Scientist: The target is a lipocalin-like domain-containing protein from Mesorhizobium: MPPGEDVPAKYVAFSGIWGGQLDGMYDGKLAVLTITRGGNVTATYAWGDVADNKPGVADGEGKIFGNTLKLRRLPNGADVSAVIQADGTLAVTYGLADRTYTGTFTKQ

The starting antibody Fv, numbered sequentially along each chain, is: VH: QVQLVQSGAEVKKPGASVKVSCKASGYTFERHIMHWVRQAPGQGLEWMGYILSLLDVIKYNEKFKGKATMTSDTSASTAYMELSSLRSDDTAVYYCARLHSSRVKEDYWGQGTTVTVSS VL: DIVMTQSPSTLSASVGDRVTITCKASQSINKYLAWYQQKPGKAPKLLISDATKLQSGVPSRFSGSGSGTEFTLTISSLQPDDFATYFCQQYYSDARTFGQGTKLEIK

The predicted pose of the binder on its target:
């Protein structure tokens, strides 16, 4: 579902399907599904193997603060955030337990 | 409104295969996880796995790897589950479902497809 | 796998009774517990999500409580329509698991 008509262009930049690798080795995919005028987001995050964590998918809600999208903590305990970069990529951080994984996602 | 309609009952012999369909309407099919759940006669509910077409993600319960194959056809808004090398203990009702989560607050279940495996 | 254990397996009760069904998780699942009602020949119906939140259209005699590893479904005054099988289901993991079920029978 596309963003609403009066969503600021800076928020619209997060819309779409994004893919990349965390720490250069763990596949991740982020689908930003809806964005409201106030920067409220629905999203789906899919991860491949991450250390001992099996592949999975979680639905999430989040909010855009400036250039950063932060999802509410996912049911599996993961914290996901994404920073939109000047080159149009997302700098993604995936935190689970006491570990942090980072990567650059590109729009698909 | 959201609706999941499954294919009709099947009677199969051991060793055959069966492909159950689940046609979705009332929502953007590829954006939502579709789960498969089975229930053997007189037994509880058993999660088999899911498919998320938007991201090309499929996850199987380990018990059903090699037994079940999940696919989808986004243009037809239809999910499929194929069961191979059928045995009598594969006799069950098979449900497709769009289950609640932190984003999706409601469940939608197909009506179930009875698969009977007998010689 | 997160194992969900329900008790009792079968419960006999009369209209007007208060009944309690318990579900235990093999690890903490926070609040991510759902309760389902299933009648013969029908798909399960979601009653409660997030351990305590009633779904739209579910009578207020149904309530849920608990968090972490222990959860309870309570029906405060049984009605004839409530005789069914009840399942808990965790969704802490994307790999859902169900309790084995509790059959609530008329006494």
């Amino acid at each position: 579902m596309p963003p609403g008509e009066d969503v600021p262009a800076k928020y619209v930049a997060f819309s779409g399907i994004w893919g990349g690798q965390l720490d250069g080795m763990y596949d991740g995919k982020l689908a930003v599904l809806t964005i409201t005028r106030g920067g409220n987001v629905t999203a789906t995050y899919a991860w491949g193997d991450v250390a001992d964590n099996k592949p999975g998918v979680a639905d999430g809600e989040g909010k855009i603060f400036g250039n950063t999208l932060k999802l509410r903590r996912l049911p599996n305990g993961a914290d996901v955030s994404a920073v939109i970069q000047a080159d149009g990529t997302l700098a993604v951080t995936y935190g689970l337990a006491d570990r942090t994984y980072t990567g650059t996602f590109t729009k698909q | 409104q959201v609706q999941l309609v499954q294919s009709g009952a099947e009677v199969k012999k051991p060793g055959a295969s069966v492909k159950v369909s689940c046609k979705a309407s009332g929502y953007t099919f590829e954006r939502h996880i579709m789960h498969w759940v089975r229930q053997a006669p007189g037994q509880g509910l058993e999660w088999m796995g899911y498919i998320l077409s938007l991201l090309d993600v499929i996850k199987y319960n380990e018990k059903f790897k090699g037994k079940a194959t999940m696919t989808s056809d986004t243009s037809a808004s239809t999910a499929y589950m194929e069961l191979s090398s059928l045995r009598s203990d594969d006799t069950a009702v098979y449900y497709c479902a769009r289950l609640h989560s932190s984003r999706v607050k409601e469940d939608y279940w197909g009506q179930g497809t009875t698969v009977t495996v007998s010689s | 796998d997160i194992v969900m254990t329900q008790s009792p397996s079968t419960l006999s009760a009369s209209v007007g009774d208060r009944v309690t069904i318990t579900c235990k998780a093999s690890q903490s699942i926070n609040k991510y517990l759902a309760w389902y009602q299933q009648k013969p020949g029908k798909a399960p119906k979601l009653l409660i999500s997030d351990a305590t939140k009633l779904q739209s259209g579910v009578p207020s005699r149904f309530s849920g409580s608990g968090s972490g590893t222990e959860f309870t479904l309570t029906i405060s005054s049984l009605q004839p329509d409530d005789f069914a099988t009840y399942f808990c289901q965790q969704y802490y993991s994307d790999a859902r698991t169900f309790g084995q079920g509790t059959k609530l029978e008329i006494k």

Colleague: All structures and binding effects here come from a prediction model, not from laboratory measurement.

Scientist: If VH Leu55Trp is the only change, does binding stay the same?

Colleague: No, it is predicted to fall sharply. Leu55 in CDR-H2 rests against target Lys29 and Ala31, and its backbone hydrogen bonds to Lys29. The mutant has no reliably modelled binding position, perhaps because the indole is too bulky. The starting design remains the parent.

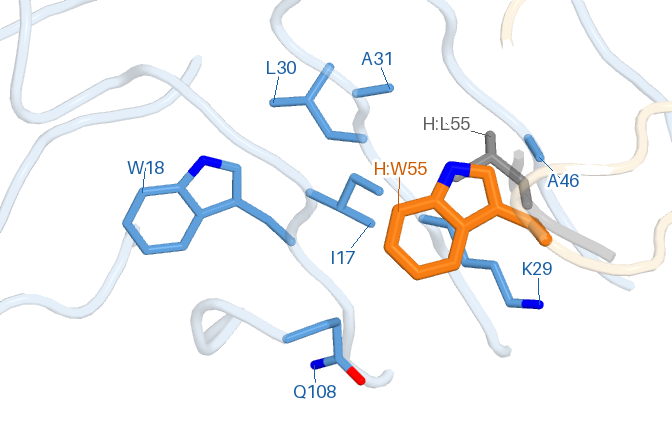
VH Leu55Trp overlaid on the parent's pose, with the old side chain gray, the new one orange, and target residues including Ile17, Lys29 and Ala31 blue. Here and below, any dashes link polar atoms that lie close in one sampled model; the discussion ignores those that don't recur across predictions.

Scientist: Would you expect VL Tyr92Arg to bind less well than the parent?

Colleague: No, better binding is expected. The CDR-L3 tyrosine only grazes target Pro75 and Asn76. Arginine hydrogen bonds to the Pro75 backbone and lies against Asn76, so its long, flexible side chain seems to reach this loop better. This mutant becomes the parent.

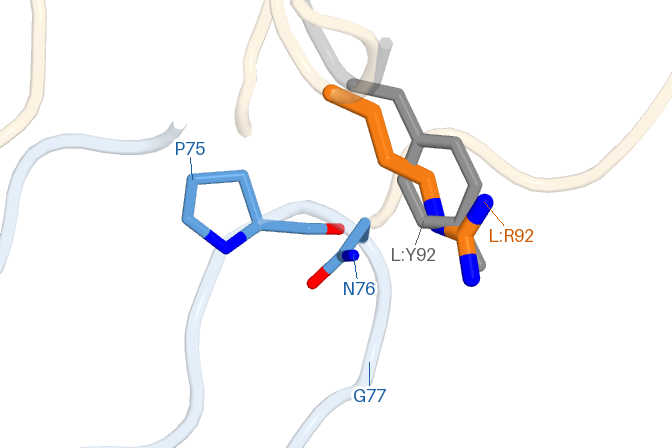
VL Tyr92Arg beside target Pro75, Asn76 and Gly77.

Scientist: Tighter or looser binding after VH Ile33His?

Colleague: Much looser, by prediction. Ile33 in CDR-H1 makes a nonpolar contact with target Val57, on a strand. With histidine, the model cannot place the antibody with confidence. A polar ring probably makes a poor partner for that valine.

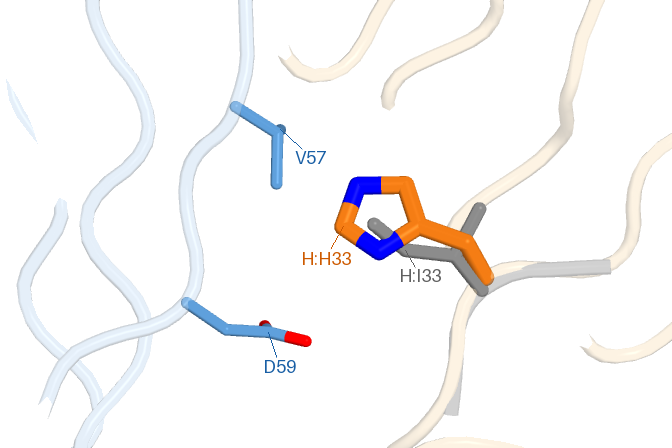
VH Ile33His overlaid on the parent's pose, near target Val57 and Asp59.

Scientist: Does VH Ile33Leu reduce the hold on the target?

Colleague: Yes, the predicted hold is reduced. Both isomers touch target Val57, so the contacts alone don't explain it. Isoleucine branches closer to the backbone, which may give a snugger fit.

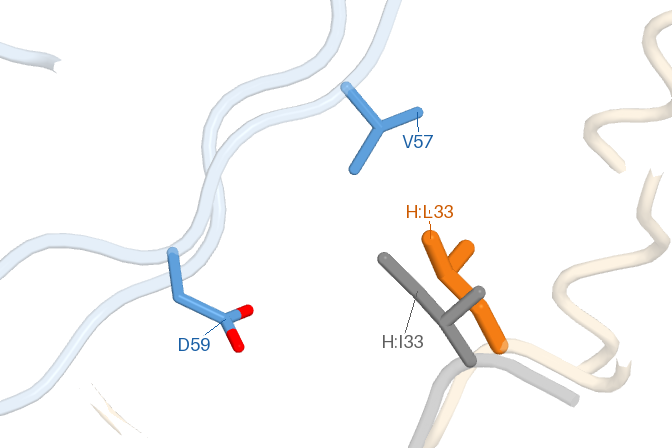
VH Ile33Leu with target Val57 and Asp59.

Scientist: Is the VH Leu54Trp mutant a poorer binder than the parent?

Colleague: Yes, it is modelled as far poorer. Leu54 in CDR-H2 meets target Ile17, whereas tryptophan yields no dependable complex. Both side chains are hydrophobic, so size or shape is the likelier problem.

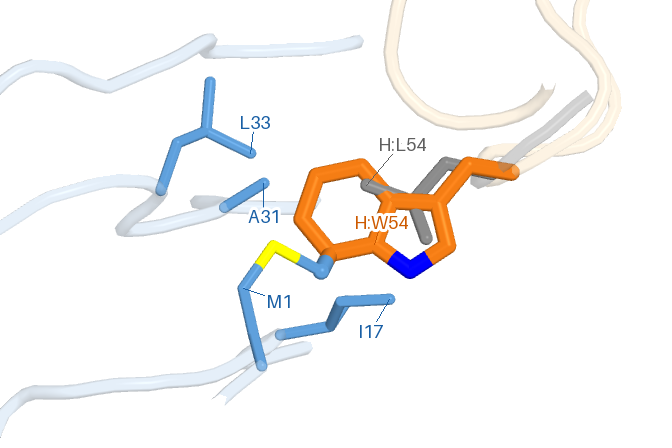
VH Leu54Trp among target Met1, Ile17, Ala31 and Leu33.

Scientist: Can you tell me whether VH Ile33Asn improves or worsens binding?

Colleague: It greatly worsens predicted binding. Isoleucine's contact with target Val57 gives way to an uncertain docking arrangement. Both polar replacements fare worse than leucine, suggesting that this position needs a hydrophobic side chain. Ile33 stays.

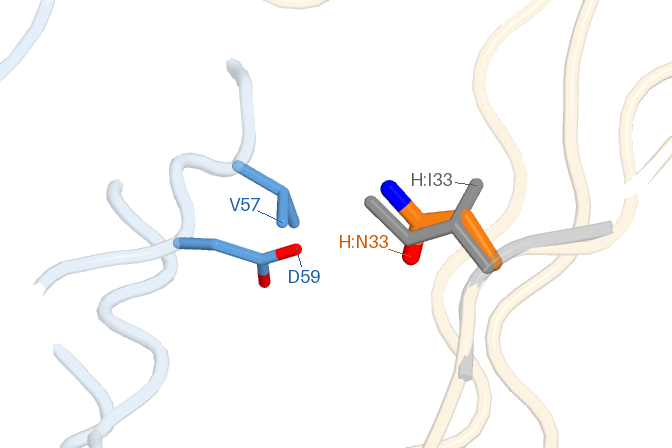
VH Ile33Asn superimposed on the parent's pose, beside target Val57 and Asp59.

Scientist: With VH Arg103Ser as the only difference from the parent, would binding remain the same?

Colleague: Yes, about the same in the prediction. Arg103 in CDR-H3 lies against target Leu33, Thr42 and Asp59, forming a salt bridge with the aspartate. Serine hydrogen bonds to Asp59 and touches target Gly60, while VL Asp94 loses contact with target Gly56. The new contacts may compensate for the old. The parent keeps arginine.

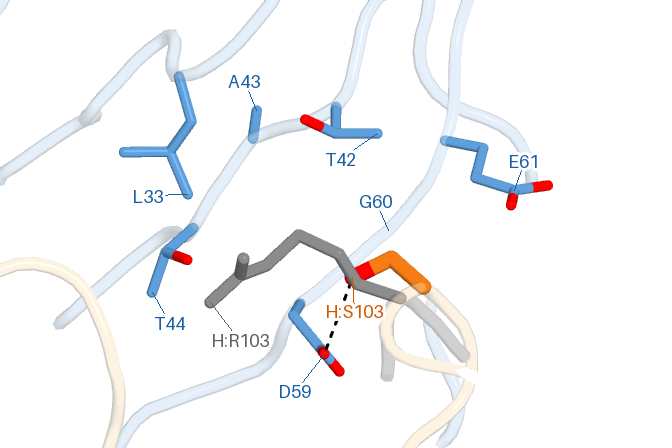
VH Arg103Ser with target Leu33, Thr42, Asp59 and Gly60.

Scientist: Should I anticipate weaker binding from VH Leu52Tyr?

Colleague: No, stronger binding is predicted. Leu52 in CDR-H2 contacts target Val57. Tyrosine preserves that contact and also touches and hydrogen bonds to target Thr44, so a ring tipped with a hydroxyl appears to suit this partly polar surface. Elsewhere, VH Leu55 gains target Ile17 and Ala46, and VH framework residue Glu62 forms a salt bridge with target Lys54, although VL Asp94 no longer touches target Gly56. This is the new parent.

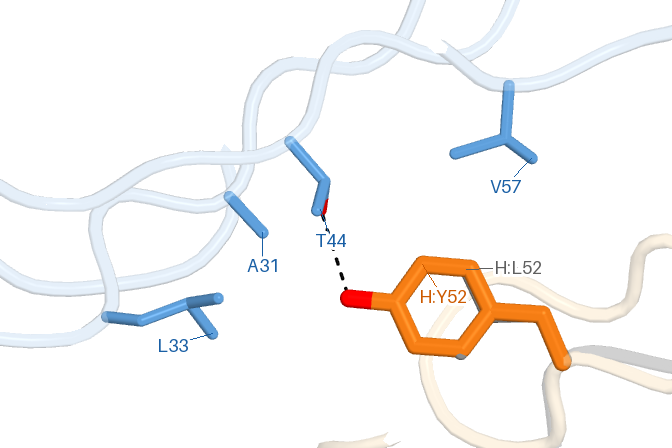
VH Leu52Tyr near target Ala31, Leu33, Thr44 and Val57.

Scientist: Is binding tighter or looser with VL Tyr91Arg?

Colleague: Tighter, the model predicts. Either residue at this CDR-L3 position merely brushes target Pro75, so direct contacts don't account for it. The effect may be indirect: VL Arg92 gains a backbone-to-backbone hydrogen bond with target Asn76, and VL Asp94 now meets target Trp47. Meanwhile, VH Ser102 loses its hydrogen bond to the target's Asp59 backbone, and VH Arg103 loses a contact with target Thr44. The replacement is carried forward.

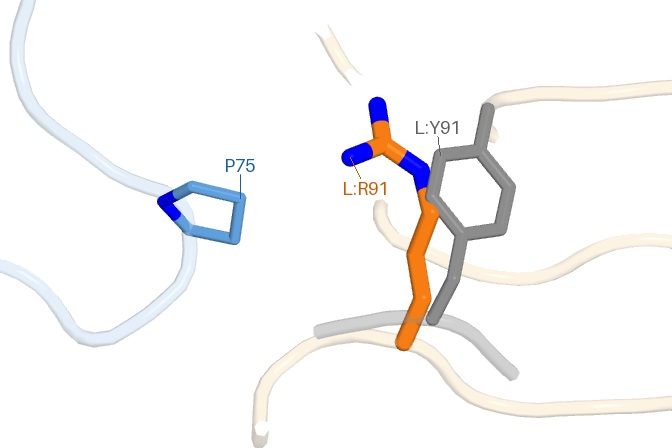
VL Tyr91Arg beside target Pro75.

Scientist: Does VH Leu55Ile loosen the antibody's grip?

Colleague: Yes, the computed grip is weaker. Leucine now sits against target Ile17, Lys29, Ala31 and Ala46. Isoleucine still touches Ile17 and Lys29 but loses the alanines and the backbone hydrogen bond to Lys29, and VL Asp94 parts from target Trp47. Leucine's more distant branch probably fills this patch better.

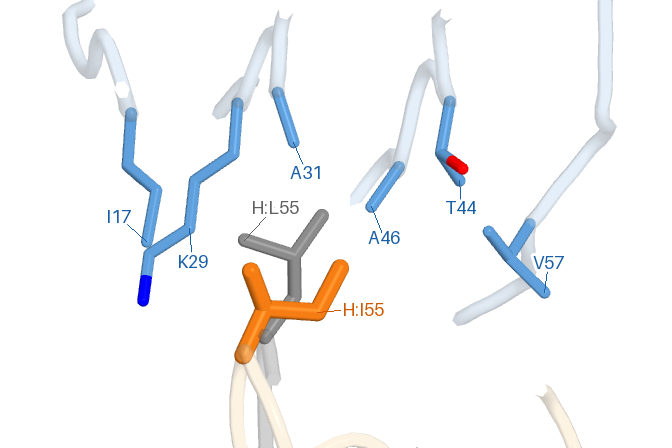
VH Leu55Ile among target Ile17, Lys29, Ala31 and Ala46.

Scientist: Does VH Val57Gln make a poorer binder than the parent?

Colleague: Yes, a far poorer one by prediction. The CDR-H2 valine rests on target Gly56, while glutamine contacts target Ala46 instead. VH Leu55 also loses target Ile17, and VL Asp94 loses target Trp47. The longer, polar side chain may disturb the surrounding fit.

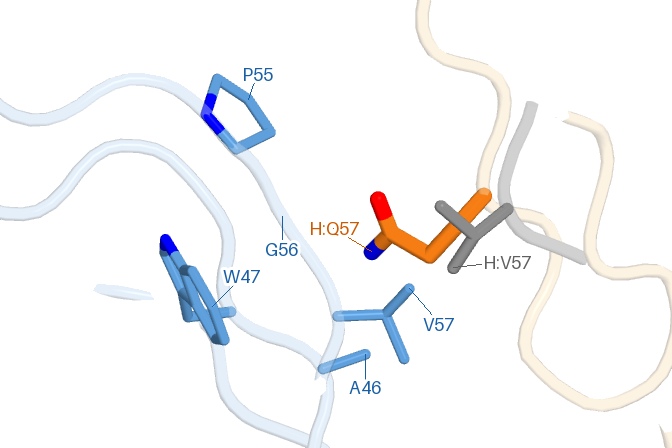
VH Val57Gln with target Ala46, Trp47 and Gly56.

Scientist: And does VH Val57His improve or worsen binding?

Colleague: It is predicted to worsen it considerably. Histidine keeps valine's contact with target Gly56, hydrogen bonds to that backbone and reaches target Pro55, but VL Asp94 again loses target Trp47. These changes don't readily explain so large a drop. Taken with glutamine, the result suggests that a compact, nonpolar residue fits best.

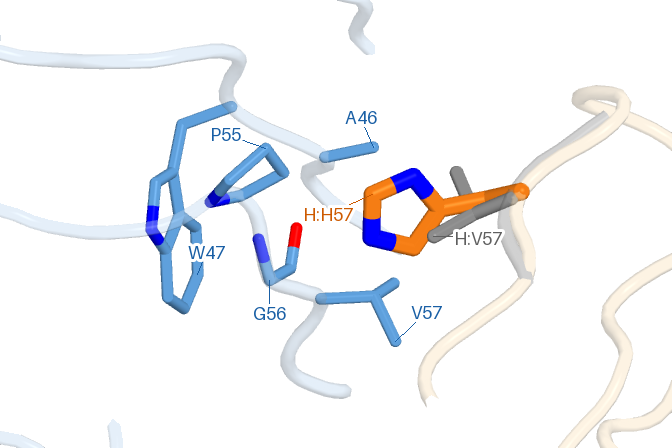
VH Val57His near target Trp47, Pro55 and Gly56.

Scientist: If VH Arg31Met is the sole change to the parent, does binding stay level?

Colleague: Yes, it is expected to stay roughly level. Both residues at this CDR-H1 position lie against target Met1 and Leu33, but only arginine hydrogen bonds to the Leu33 backbone. That bond and the charge seem to add little. The parent is unchanged.

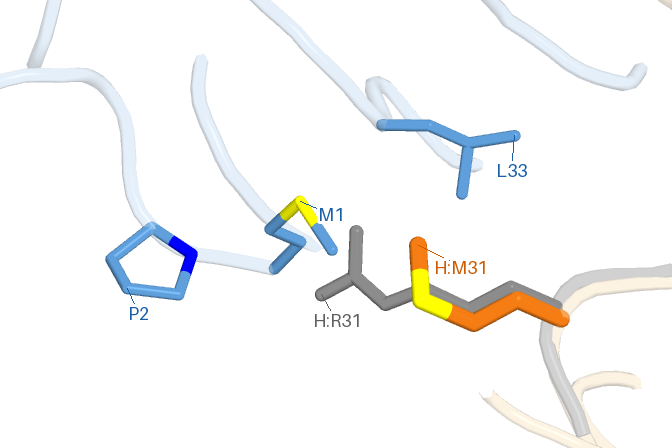
VH Arg31Met beside target Met1, Pro2 and Leu33.

Scientist: Would you expect VH Leu55Trp to weaken binding in the present parent?

Colleague: Yes, much weaker binding is expected. Leucine has its backbone bond to target Lys29 and its contacts across Ile17, Lys29, Ala31 and Ala46, whereas tryptophan again leaves the complex poorly defined. The replacements elsewhere apparently make no room for it.

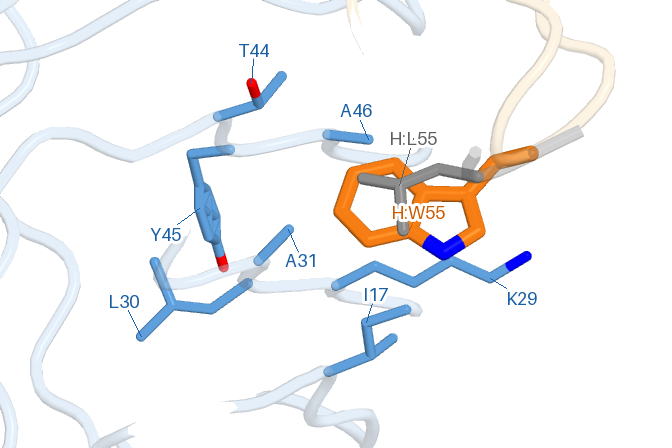
VH Leu55Trp with target Ile17, Lys29, Ala31 and Ala46.

Scientist: Tighter or looser after VL Tyr32Arg?

Colleague: Far looser, as modelled. Tyr32 in CDR-L1 lies against target Pro75. Arginine retains that contact and adds a hydrogen bond to the target's Arg73 backbone, while VH Leu55 loses target Ile17. Aromatic rings often stack well on proline, and the added bond may not make up for losing the ring. Tyrosine stays.

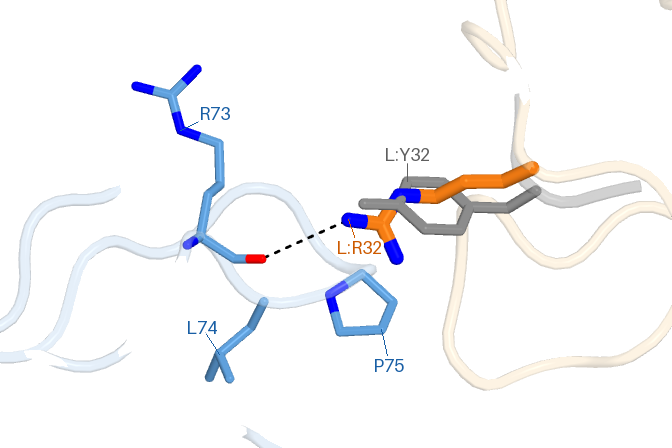
VL Tyr32Arg near target Arg73, Leu74 and Pro75.

Scientist: Which design comes out best overall?

Colleague: VH Leu52Tyr + VL Tyr91Arg + VL Tyr92Arg, predicted to bind far better than the start, with a confidently modelled interface: VH: QVQLVQSGAEVKKPGASVKVSCKASGYTFERHIMHWVRQAPGQGLEWMGYIYSLLDVIKYNEKFKGKATMTSDTSASTAYMELSSLRSDDTAVYYCARLHSSRVKEDYWGQGTTVTVSS VL: DIVMTQSPSTLSASVGDRVTITCKASQSINKYLAWYQQKPGKAPKLLISDATKLQSGVPSRFSGSGSGTEFTLTISSLQPDDFATYFCQQRRSDARTFGQGTKLEIK

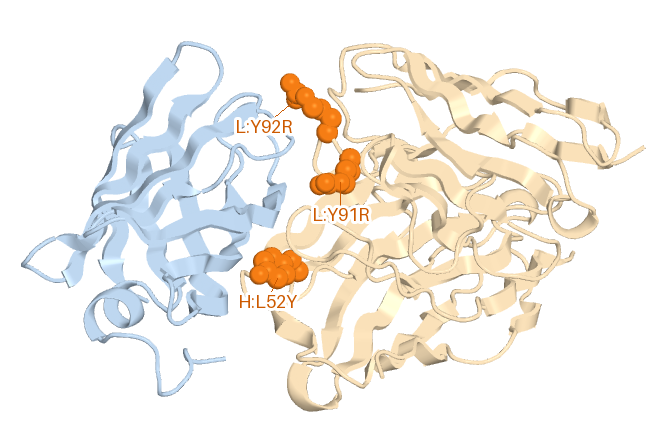
The whole final complex, with the target pale blue, the antibody pale orange, and the side chains from VH Leu52Tyr + VL Tyr91Arg + VL Tyr92Arg as orange spheres.

Scientist: So what does this target want from a binder?

Colleague: On its strands, the predictions favor closely fitting aliphatic side chains: VH Ile33 against target Val57, VH Leu54 and Leu55 around target Ile17, and VH Val57 against target Gly56. They also favor tyrosine at VH 52, which combines packing with a hydrogen bond to target Thr44. At the target's Pro75 loop, they favor an aromatic ring at VL 32, arginine at VL 92 to bond with the backbone, and arginine at VL 91, probably acting indirectly. VH 31 tolerates methionine and VH 103 serine, so neither appears to need its charge.

The predictions argue against tryptophan at VH 54 or 55, polar replacements at VH 33 or 57, and arginine at VL 32. Even exchanging leucine and isoleucine at VH 33 or 55 costs predicted binding, and an extra hydrogen bond is no guarantee of a better fit.